User: The target is a bacterial transposase of the IS200/IS605 family, and the binder is a nanobody.

Target sequence: MREPYTQLYVHLVWATWDRLPLITPKLEPRIYAAIAEKCREHKCLPIAIGGTEDHTHLLTRFHTTTAIATLVKEVKGSSSHLVTHAIMPGAFFKWQGAYGAFTIRKSEVPTVKAYIENQKQHHAENRLFPELEEVFVQDEE

Starting nanobody: DVQLQASGGGSVQAGGSLRLSCVASQNLSTYNPVGWYRQVPGSQRERVALIWDDYLFYAGSVEGRFTISRDNAKNSIYLQMNNLKPEDSAVYYCRAFYRGSYWGQGTQVTVSS

The two are predicted to dock like this:
Amino acid sequence: MREPYTQLYVHLVWATWDRLPLITPKLEPRIYAAIAEKCREHKCLPIAIGGTEDHTHLLTRFHTTTAIATLVKEVKGSSSHLVTHAIMPGAFFKWQGAYGAFTIRKSEVPTVKAYIENQKQHHAENRLFPELEEVFVQDEE
Amino acid sequence: DVQLQASGGGSVQAGGSLRLSCVASQNLSTYNPVGWYRQVPGSQRERVALIWDDYLFYAGSVEGRFTISRDNAKNSIYLQMNNLKPEDSAVYYCRAFYRGSYWGQGTQVTVSS
Repeated sequence: MREPYTQLYVHLVWATWDRLPLITPKLEPRIYAAIAEKCREHKCLPIAIGGTEDHTHLLTRFHTTTAIATLVKEVKGSSSHLVTHAIMPGAFFKWQGAYGAFTIRKSEVPTVKAYIENQKQHHAENRLFPELEEVFVQDEE
Repeated sequence: DVQLQASGGGSVQAGGSLRLSCVASQNLSTYNPVGWYRQVPGSQRERVALIWDDYLFYAGSVEGRFTISRDNAKNSIYLQMNNLKPEDSAVYYCRAFYRGSYWGQGTQVTVSS
């Protein structure tokens, strides 16, 4: 049976707990690698991963069988576990429970990819796409 | 649980210096972030500086003027504040992250123009 034709792109954004600067230069490449690996395990194609010390953006193509909430739970859980159990055993590293998710048209993928890959520069220069920085945050944790 | 006791606040003229100290009731490892926050009446507390492992964070408004350090042998966290400005006047709080988040008592810093 042939696979369906799909152009399913989602931009995901989530923050560290209390927006603490926990995504350090030491941890960042390991965290992003874990997120990318988990995307592939769920049949999603990671297109771009980026962020600053306190939040992460993921642009990924979705498989028709993968729920957004499931992927987010798995990438958060896998990356958090990597830090607290392998890289820095016992460290305080937590993600905030909320996330933002935005559908992206195929024609916009190059623009959003570039935005994600240059996150630190965009934040330093205050050149942001405000709708792509929105995260629903629960105030009671 | 961690109890934190902050000290070292006071009044100083603009351009002057102060050193804040905070003592923790437990040994915290470098894997436990520690930091300093400040609050002006009517505003939310803002993060001024944080140290975690070998990473140092400073708010843009204090970078180059403030230095955070820790002395694990003394369970102490310090904030050296140089070239103080009137806008640095606030209540300063230390904070530590050990399974949860814990705050010290505030210490007032007042900078006169």

What is the site like?

Advisor: It consists mostly of loops. With each chain numbered sequentially, not by an antibody scheme, it centres on target stretches W17 to L27 and I87 to F93. The surface is largely nonpolar, but target D18 and K26 form salt bridges with nanobody R95 and D53, respectively. All structures and outcomes here are computed, with a score of the modelled interface standing in for any measurement.

User: Each mutant is compared with the best design so far, the reference. What does Y to F at position 98 of the nanobody do?

Advisor: It is predicted to boost binding, and this mutant becomes the reference. Neither ring at this CDR3 position holds a lasting contact with the target, so the effect may be indirect. Elsewhere, nanobody Y55 leaves target P21 to lie against K26 and hydrogen bond to its backbone.

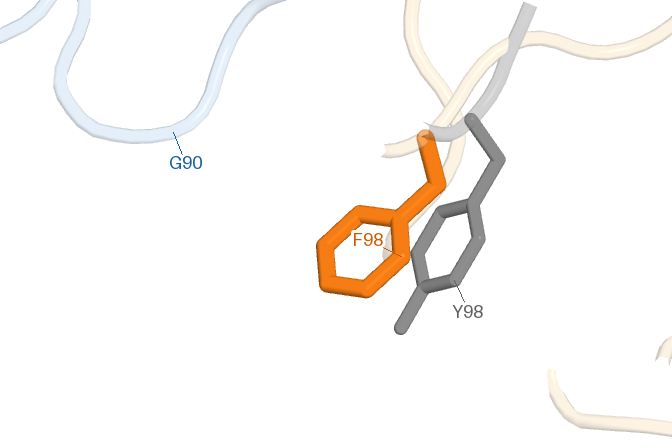
Y to F at position 98 is shown with target G90, the old side chain in gray, the new one in orange and the target in blue. Each close-up shows one of several predicted models, with close polar atoms joined by dashes; the text counts only contacts that most of the models share.

User: What about N to L at position 32 with F to Q at position 97?

Advisor: The pair is expected to hurt, so it is dropped. In CDR1, N32 has a backbone hydrogen bond with target F92, whereas L32 has no stable contact. In CDR3, Q97 meets target W17, L20 and F92 just as the phenylalanine does. Neither replacement can be blamed alone.

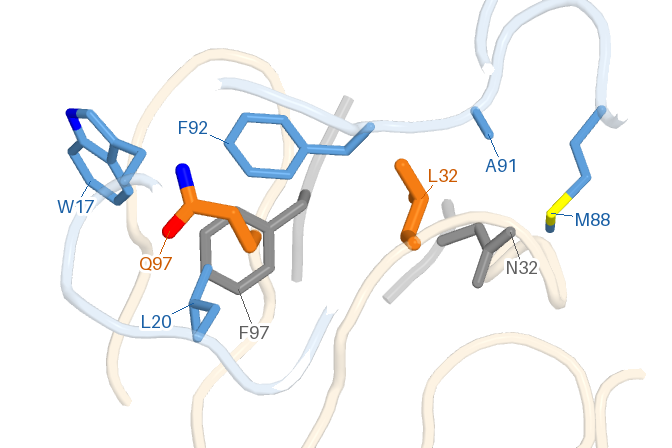
N to L at position 32 and F to Q at position 97 appear with target W17, L20, M88 and F92.

User: And N to L at position 32 with W to Y at position 52?

Advisor: This mutant is superior by the score, and both replacements carry forward. L32 rests against target F92 instead of bonding to its backbone. In CDR2, the smaller Y52 keeps target L22 and M88, adds T24 and gives up packing against L27 and A91 to F93, while the position's hydrogen bond moves from the backbone of L22 to that of F92. Nanobody R47 gains target D18 and L20, and nanobody Y55 loses target K26. Tyrosine's bond may suit this loop, though the credit belongs to the pair.

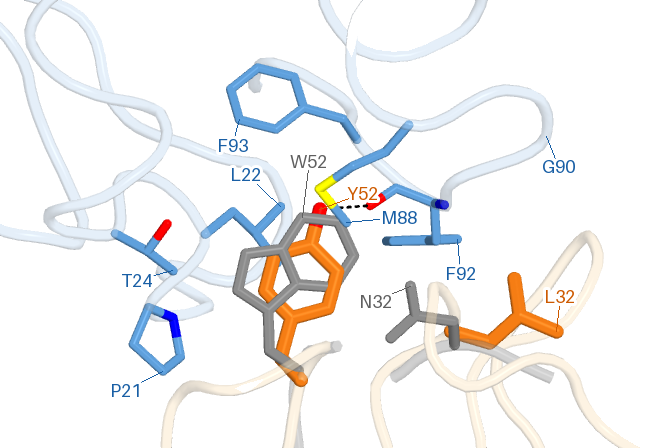
W to Y at position 52 and N to L at position 32 appear with target L22, T24, M88 and F92.

User: How does D to E at position 54 fare with F to Q at position 97?

Advisor: Together they are predicted to strengthen binding, giving a new reference. Neither acid at CDR2 position 54 engages the target steadily, and Q97 retains target W17, L20 and F92. Nanobody Y55 regains target K26 and nanobody F57 reaches target E53, while the nanobody's L32 and R47 lose their recent gains. Since L32 and Q97 also occur together in an inferior mutant, their value may depend on context.

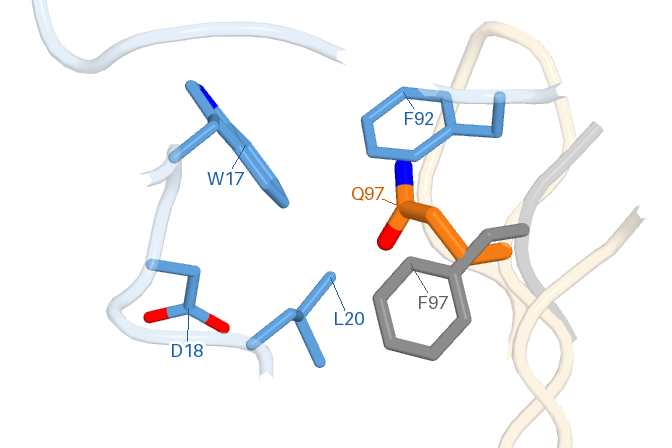
F to Q at position 97 is shown with target W17, D18, L20 and F92.

User: What about Y to L at position 52 with F to P at position 57?

Advisor: They are predicted to diminish binding sharply, and the reference stands. L52 touches target P21 and L22 but loses T24, M88 and the bond to F92. P57 keeps target P21 without E53. Nanobody Y31 and Y55 also lose their hydrogen bonds, suggesting that the disturbance spreads beyond the replaced CDR2 rings.

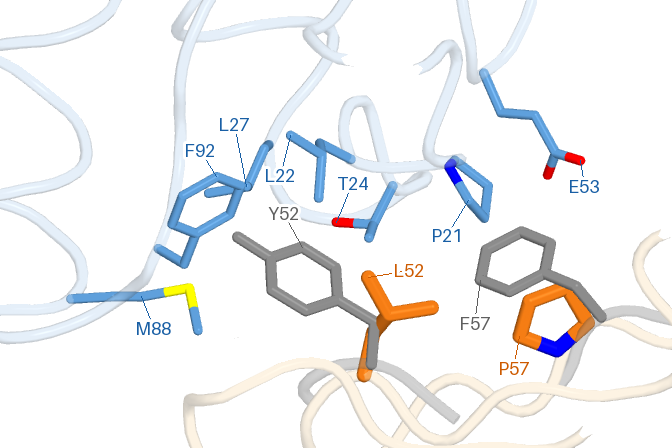
Y to L at position 52 and F to P at position 57 appear with target P21, L22, E53 and F92.

User: And F to L at position 57 alone?

Advisor: It is inferior by the score and is not kept. Leucine still covers target P21 but misses E53, and nearby nanobody Y55 lets go of target K26. The broader aromatic ring probably supports this part of CDR2 better.

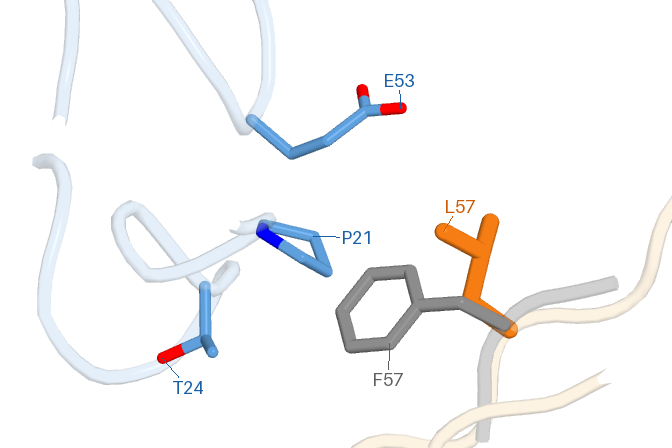
F to L at position 57 is shown with target P21, T24 and E53.

User: What does R to K at position 95 do?

Advisor: Predicted binding is about the same, so R95 stays. Lysine preserves the positive charge in CDR3 and the salt bridge to target D18.

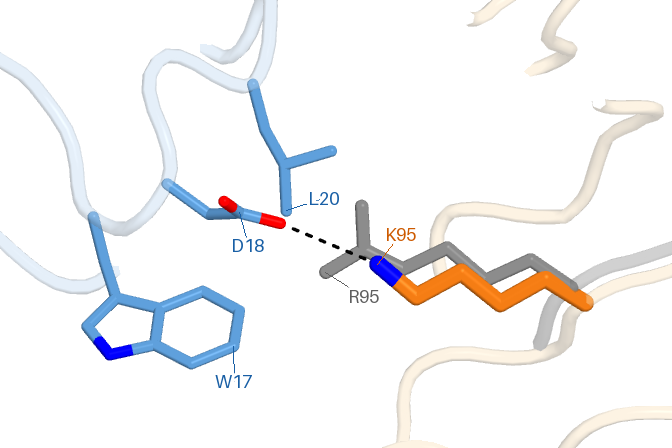
R to K at position 95 is shown with target W17, D18 and L20.

User: How about P to D at position 33?

Advisor: This is expected to hurt greatly, so proline remains. In CDR1, P33 sits against target F92. Aspartate instead touches target A91 and hydrogen bonds to the F92 backbone. The nanobody shifts, and its Y31 comes away from target M88, P89 and A91. A charged group probably suits this nonpolar patch poorly.

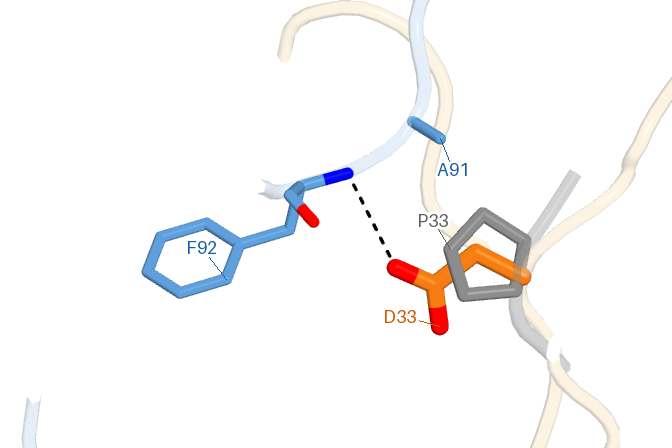
P to D at position 33 is shown with target A91 and F92, the old binder laid onto the new pose.

User: And R to Y at position 95?

Advisor: It is roughly level by the score, leaving the reference unchanged. Tyrosine gives up the salt bridge and leans on target L20, while nanobody R47 leaves target P21 for L20 and the D18 backbone. These contacts may compensate for the missing charge pair.

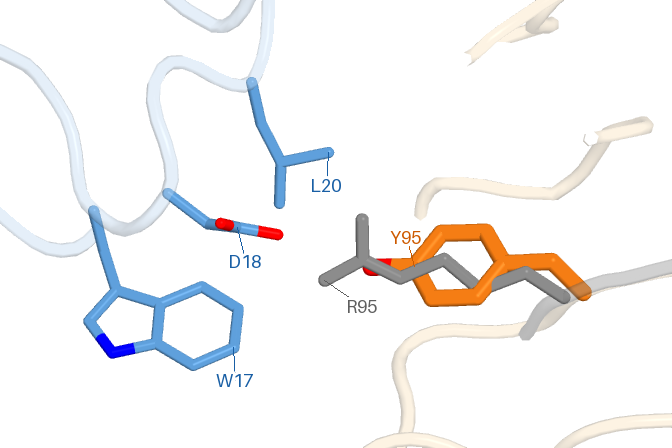
R to Y at position 95 is shown with target W17, D18 and L20.

User: What happens with Y to I at position 52 and Y to L at position 55?

Advisor: The mutant is far inferior by the score and is discarded. I52 trades all the tyrosine's contacts for target P21. L55 keeps target T24 but loses P25 and K26, including the backbone hydrogen bond. These aliphatic side chains seem to lack the reach and polar tips that let CDR2 span the site.

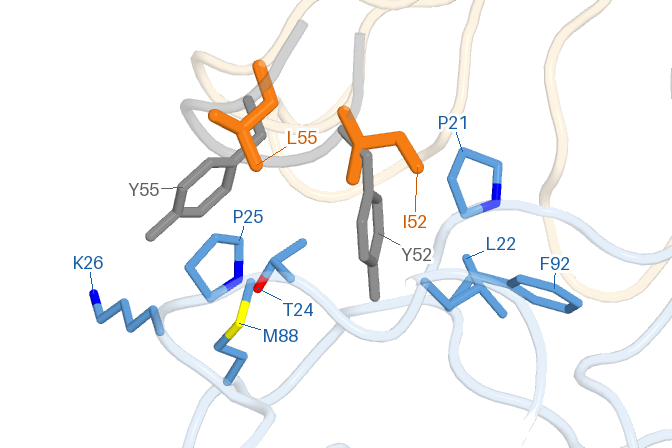
Y to I at position 52 and Y to L at position 55 appear with target P21, T24, K26 and M88.

User: And Y to F at position 31 with F to N at position 98?

Advisor: They are predicted to weaken binding greatly, and neither is kept. Y31 lies along target M88, P89 and A91 and bonds backbone to backbone with F92. F31 makes no lasting contact, and the nanobody's neighbouring L32 takes over much of that role. Position 98 only grazes the target either way. CDR1 appears to rearrange, but either replacement could be responsible.

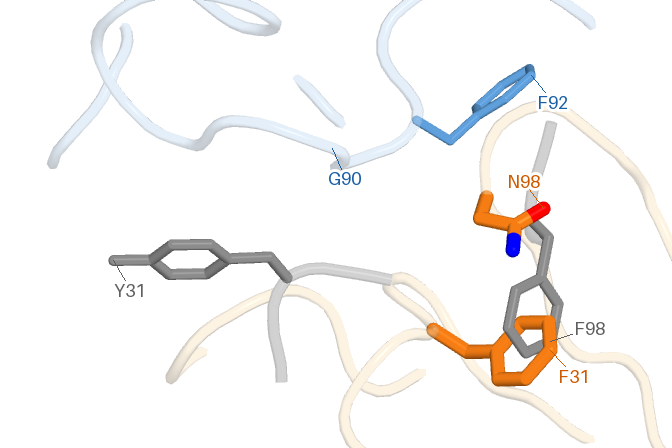
Y to F at position 31 and F to N at position 98 appear with target G90 and F92, the old binder laid onto the new pose.

User: What about Y to I at position 52 with Q to V at position 97?

Advisor: This pair is expected to hurt, so the reference holds. I52 reaches target P21 and L22 but not T24, M88 or F92, and the shorter V97 loses target W17. Nanobody Y31 also loses its backbone bond. Reduced reach at either position is a plausible cause.

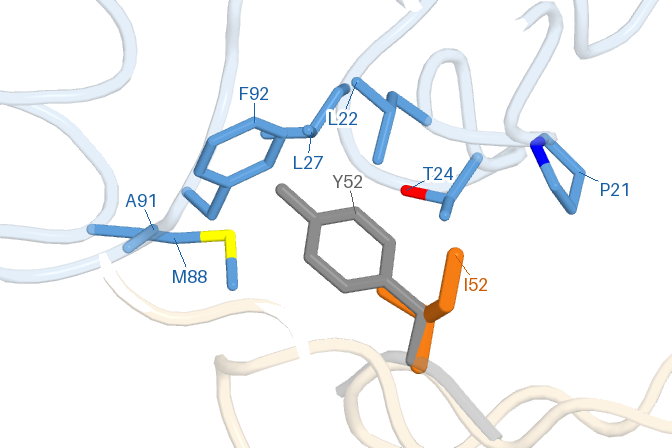
Y to I at position 52 is shown with target P21, L22, M88 and F92.

User: And Y to F at position 52 with R to T at position 95?

Advisor: Binding is predicted to diminish steeply, and both are dropped. F52 keeps the tyrosine's packing but, lacking the hydroxyl, loses the bond to target F92. T95 loses target D18 with nothing in exchange, and nanobody Q97 slips off target W17. The hydroxyl may matter, although this mutant does not isolate it.

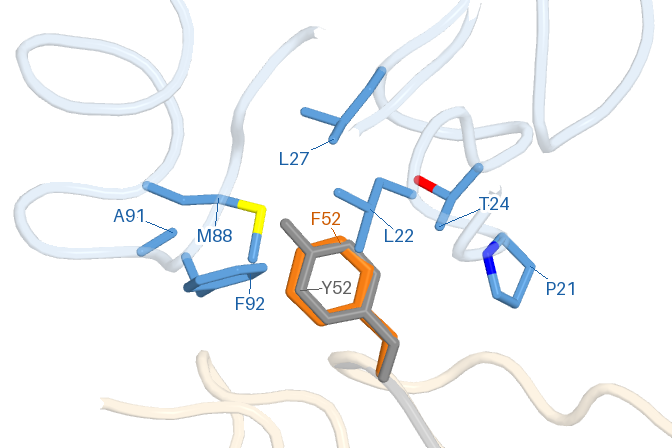
Y to F at position 52 is shown with target L22, T24, M88 and F92.

User: What does Y to V at position 31 do?

Advisor: It is expected to make little difference, and Y31 stays. Valine loses target P89 but keeps M88, A91 and the backbone bond with F92. Main-chain placement thus seems more important here than a ring.

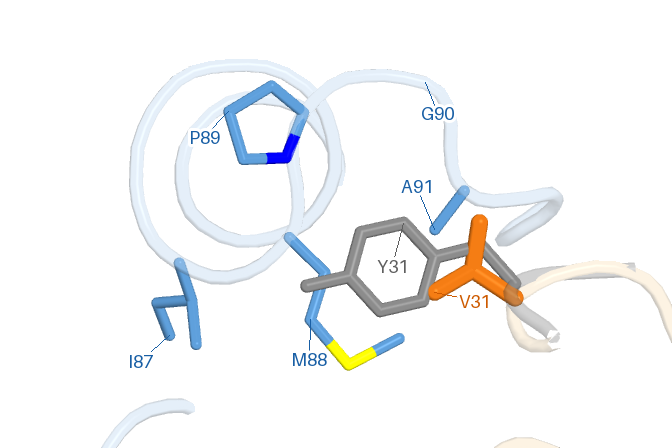
Y to V at position 31 is shown with target M88, P89 and A91.

User: How about P to F at position 33 with F to L at position 57?

Advisor: By the score it is far inferior, and the reference remains. There, P33 meets target F92, and F57 meets target P21 and E53. The mutant cannot be placed reliably on the target, so no new contacts explain the result.

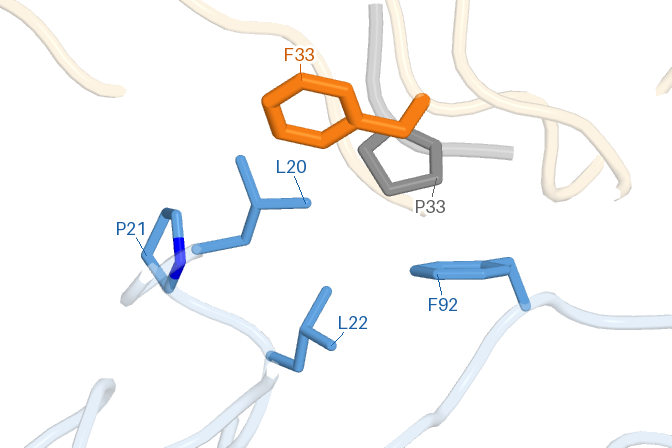
P to F at position 33 is shown with target L20, P21, L22 and F92.

User: And Y to W at position 52 with Q to Y at position 97?

Advisor: They are expected to hurt badly and are not adopted. W52 adds target L27 but lacks the bond to F92. Y97 keeps the glutamine's contacts and adds a hydrogen bond to target D18. Nanobody R47 and F57 lose target P21 and E53, respectively, so the combined bulk may unsettle the fit.

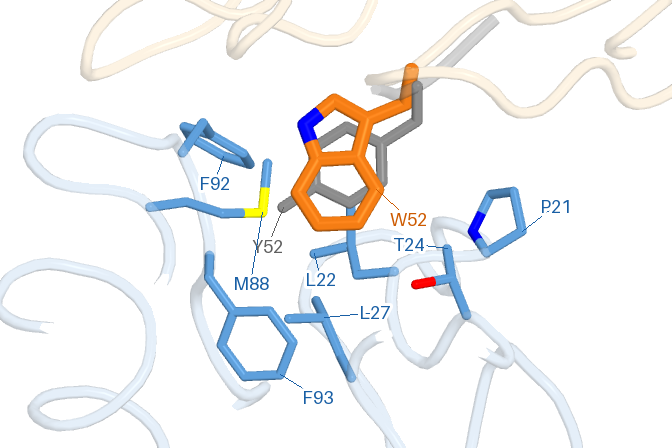
Y to W at position 52 is shown with target L22, L27, M88 and F92.

User: What about Y to V at position 55 with Q to D at position 97?

Advisor: This is predicted to weaken binding, so nothing carries forward. V55 retains only target T24, losing P25 and K26, while D97 loses target W17. Both side chains are shorter, and the new acid might also be repelled by target D18.

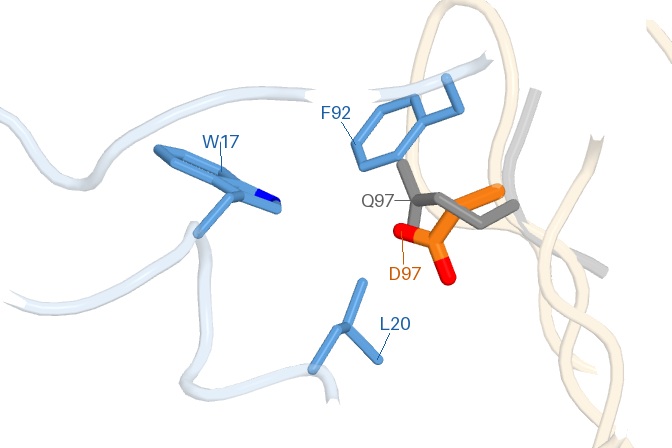
Q to D at position 97 is shown with target W17, L20 and F92.

User: And Y to I at position 31 with P to G at position 33?

Advisor: The mutant is greatly inferior by the score and is set aside. The original residues cover target M88, P89, A91 and F92, but the new arrangement is too uncertain to read. Exchanging rigid proline for flexible glycine may loosen CDR1, though isoleucine could contribute.

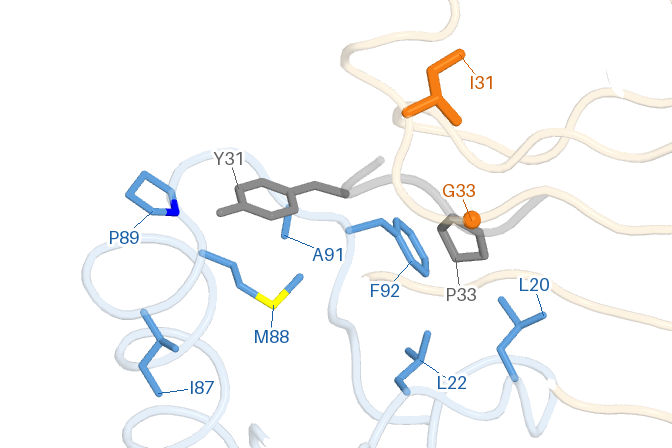
Y to I at position 31 and P to G at position 33 appear with target M88, P89, A91 and F92, the mutant laid onto the reference pose.

User: Which design is best overall?

Advisor: It is the one carrying L32, Y52, E54, Q97 and F98, which is far superior to the start by the score and has a confidently predicted interface.

Final nanobody: DVQLQASGGGSVQAGGSLRLSCVASQNLSTYLPVGWYRQVPGSQRERVALIYDEYLFYAGSVEGRFTISRDNAKNSIYLQMNNLKPEDSAVYYCRAQFRGSYWGQGTQVTVSS

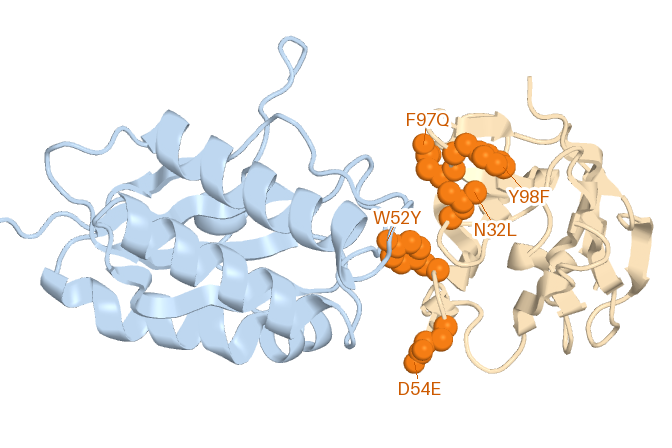
The whole final complex is shown with the target pale blue, the binder pale orange and the side chains that differ from the start as orange spheres.

User: What does this target want from a binder?

Advisor: The predictions favor an aromatic CDR2 that covers nonpolar surface and hydrogen bonds to exposed backbone. That means Y52 against target L22, T24 and M88 and bonded to F92, Y55 along target T24 to K26, and F57 on target P21 and E53. In CDR1 they favor P33 against target F92, with a residue at 31, tyrosine or valine, that preserves the backbone pairing.

In CDR3, position 95 is predicted to accept a positive charge for target D18 or a tyrosine against target L20, and glutamine suits 97 in this background. Nanobody R47, L50 and D53 also contact the target, but no mutant tests them.

The predictions disfavor replacing P33, putting aliphatic residues in place of the CDR2 rings, and enlarging 52 and 97 together. Much of that evidence comes from paired replacements, so individual contributions remain uncertain.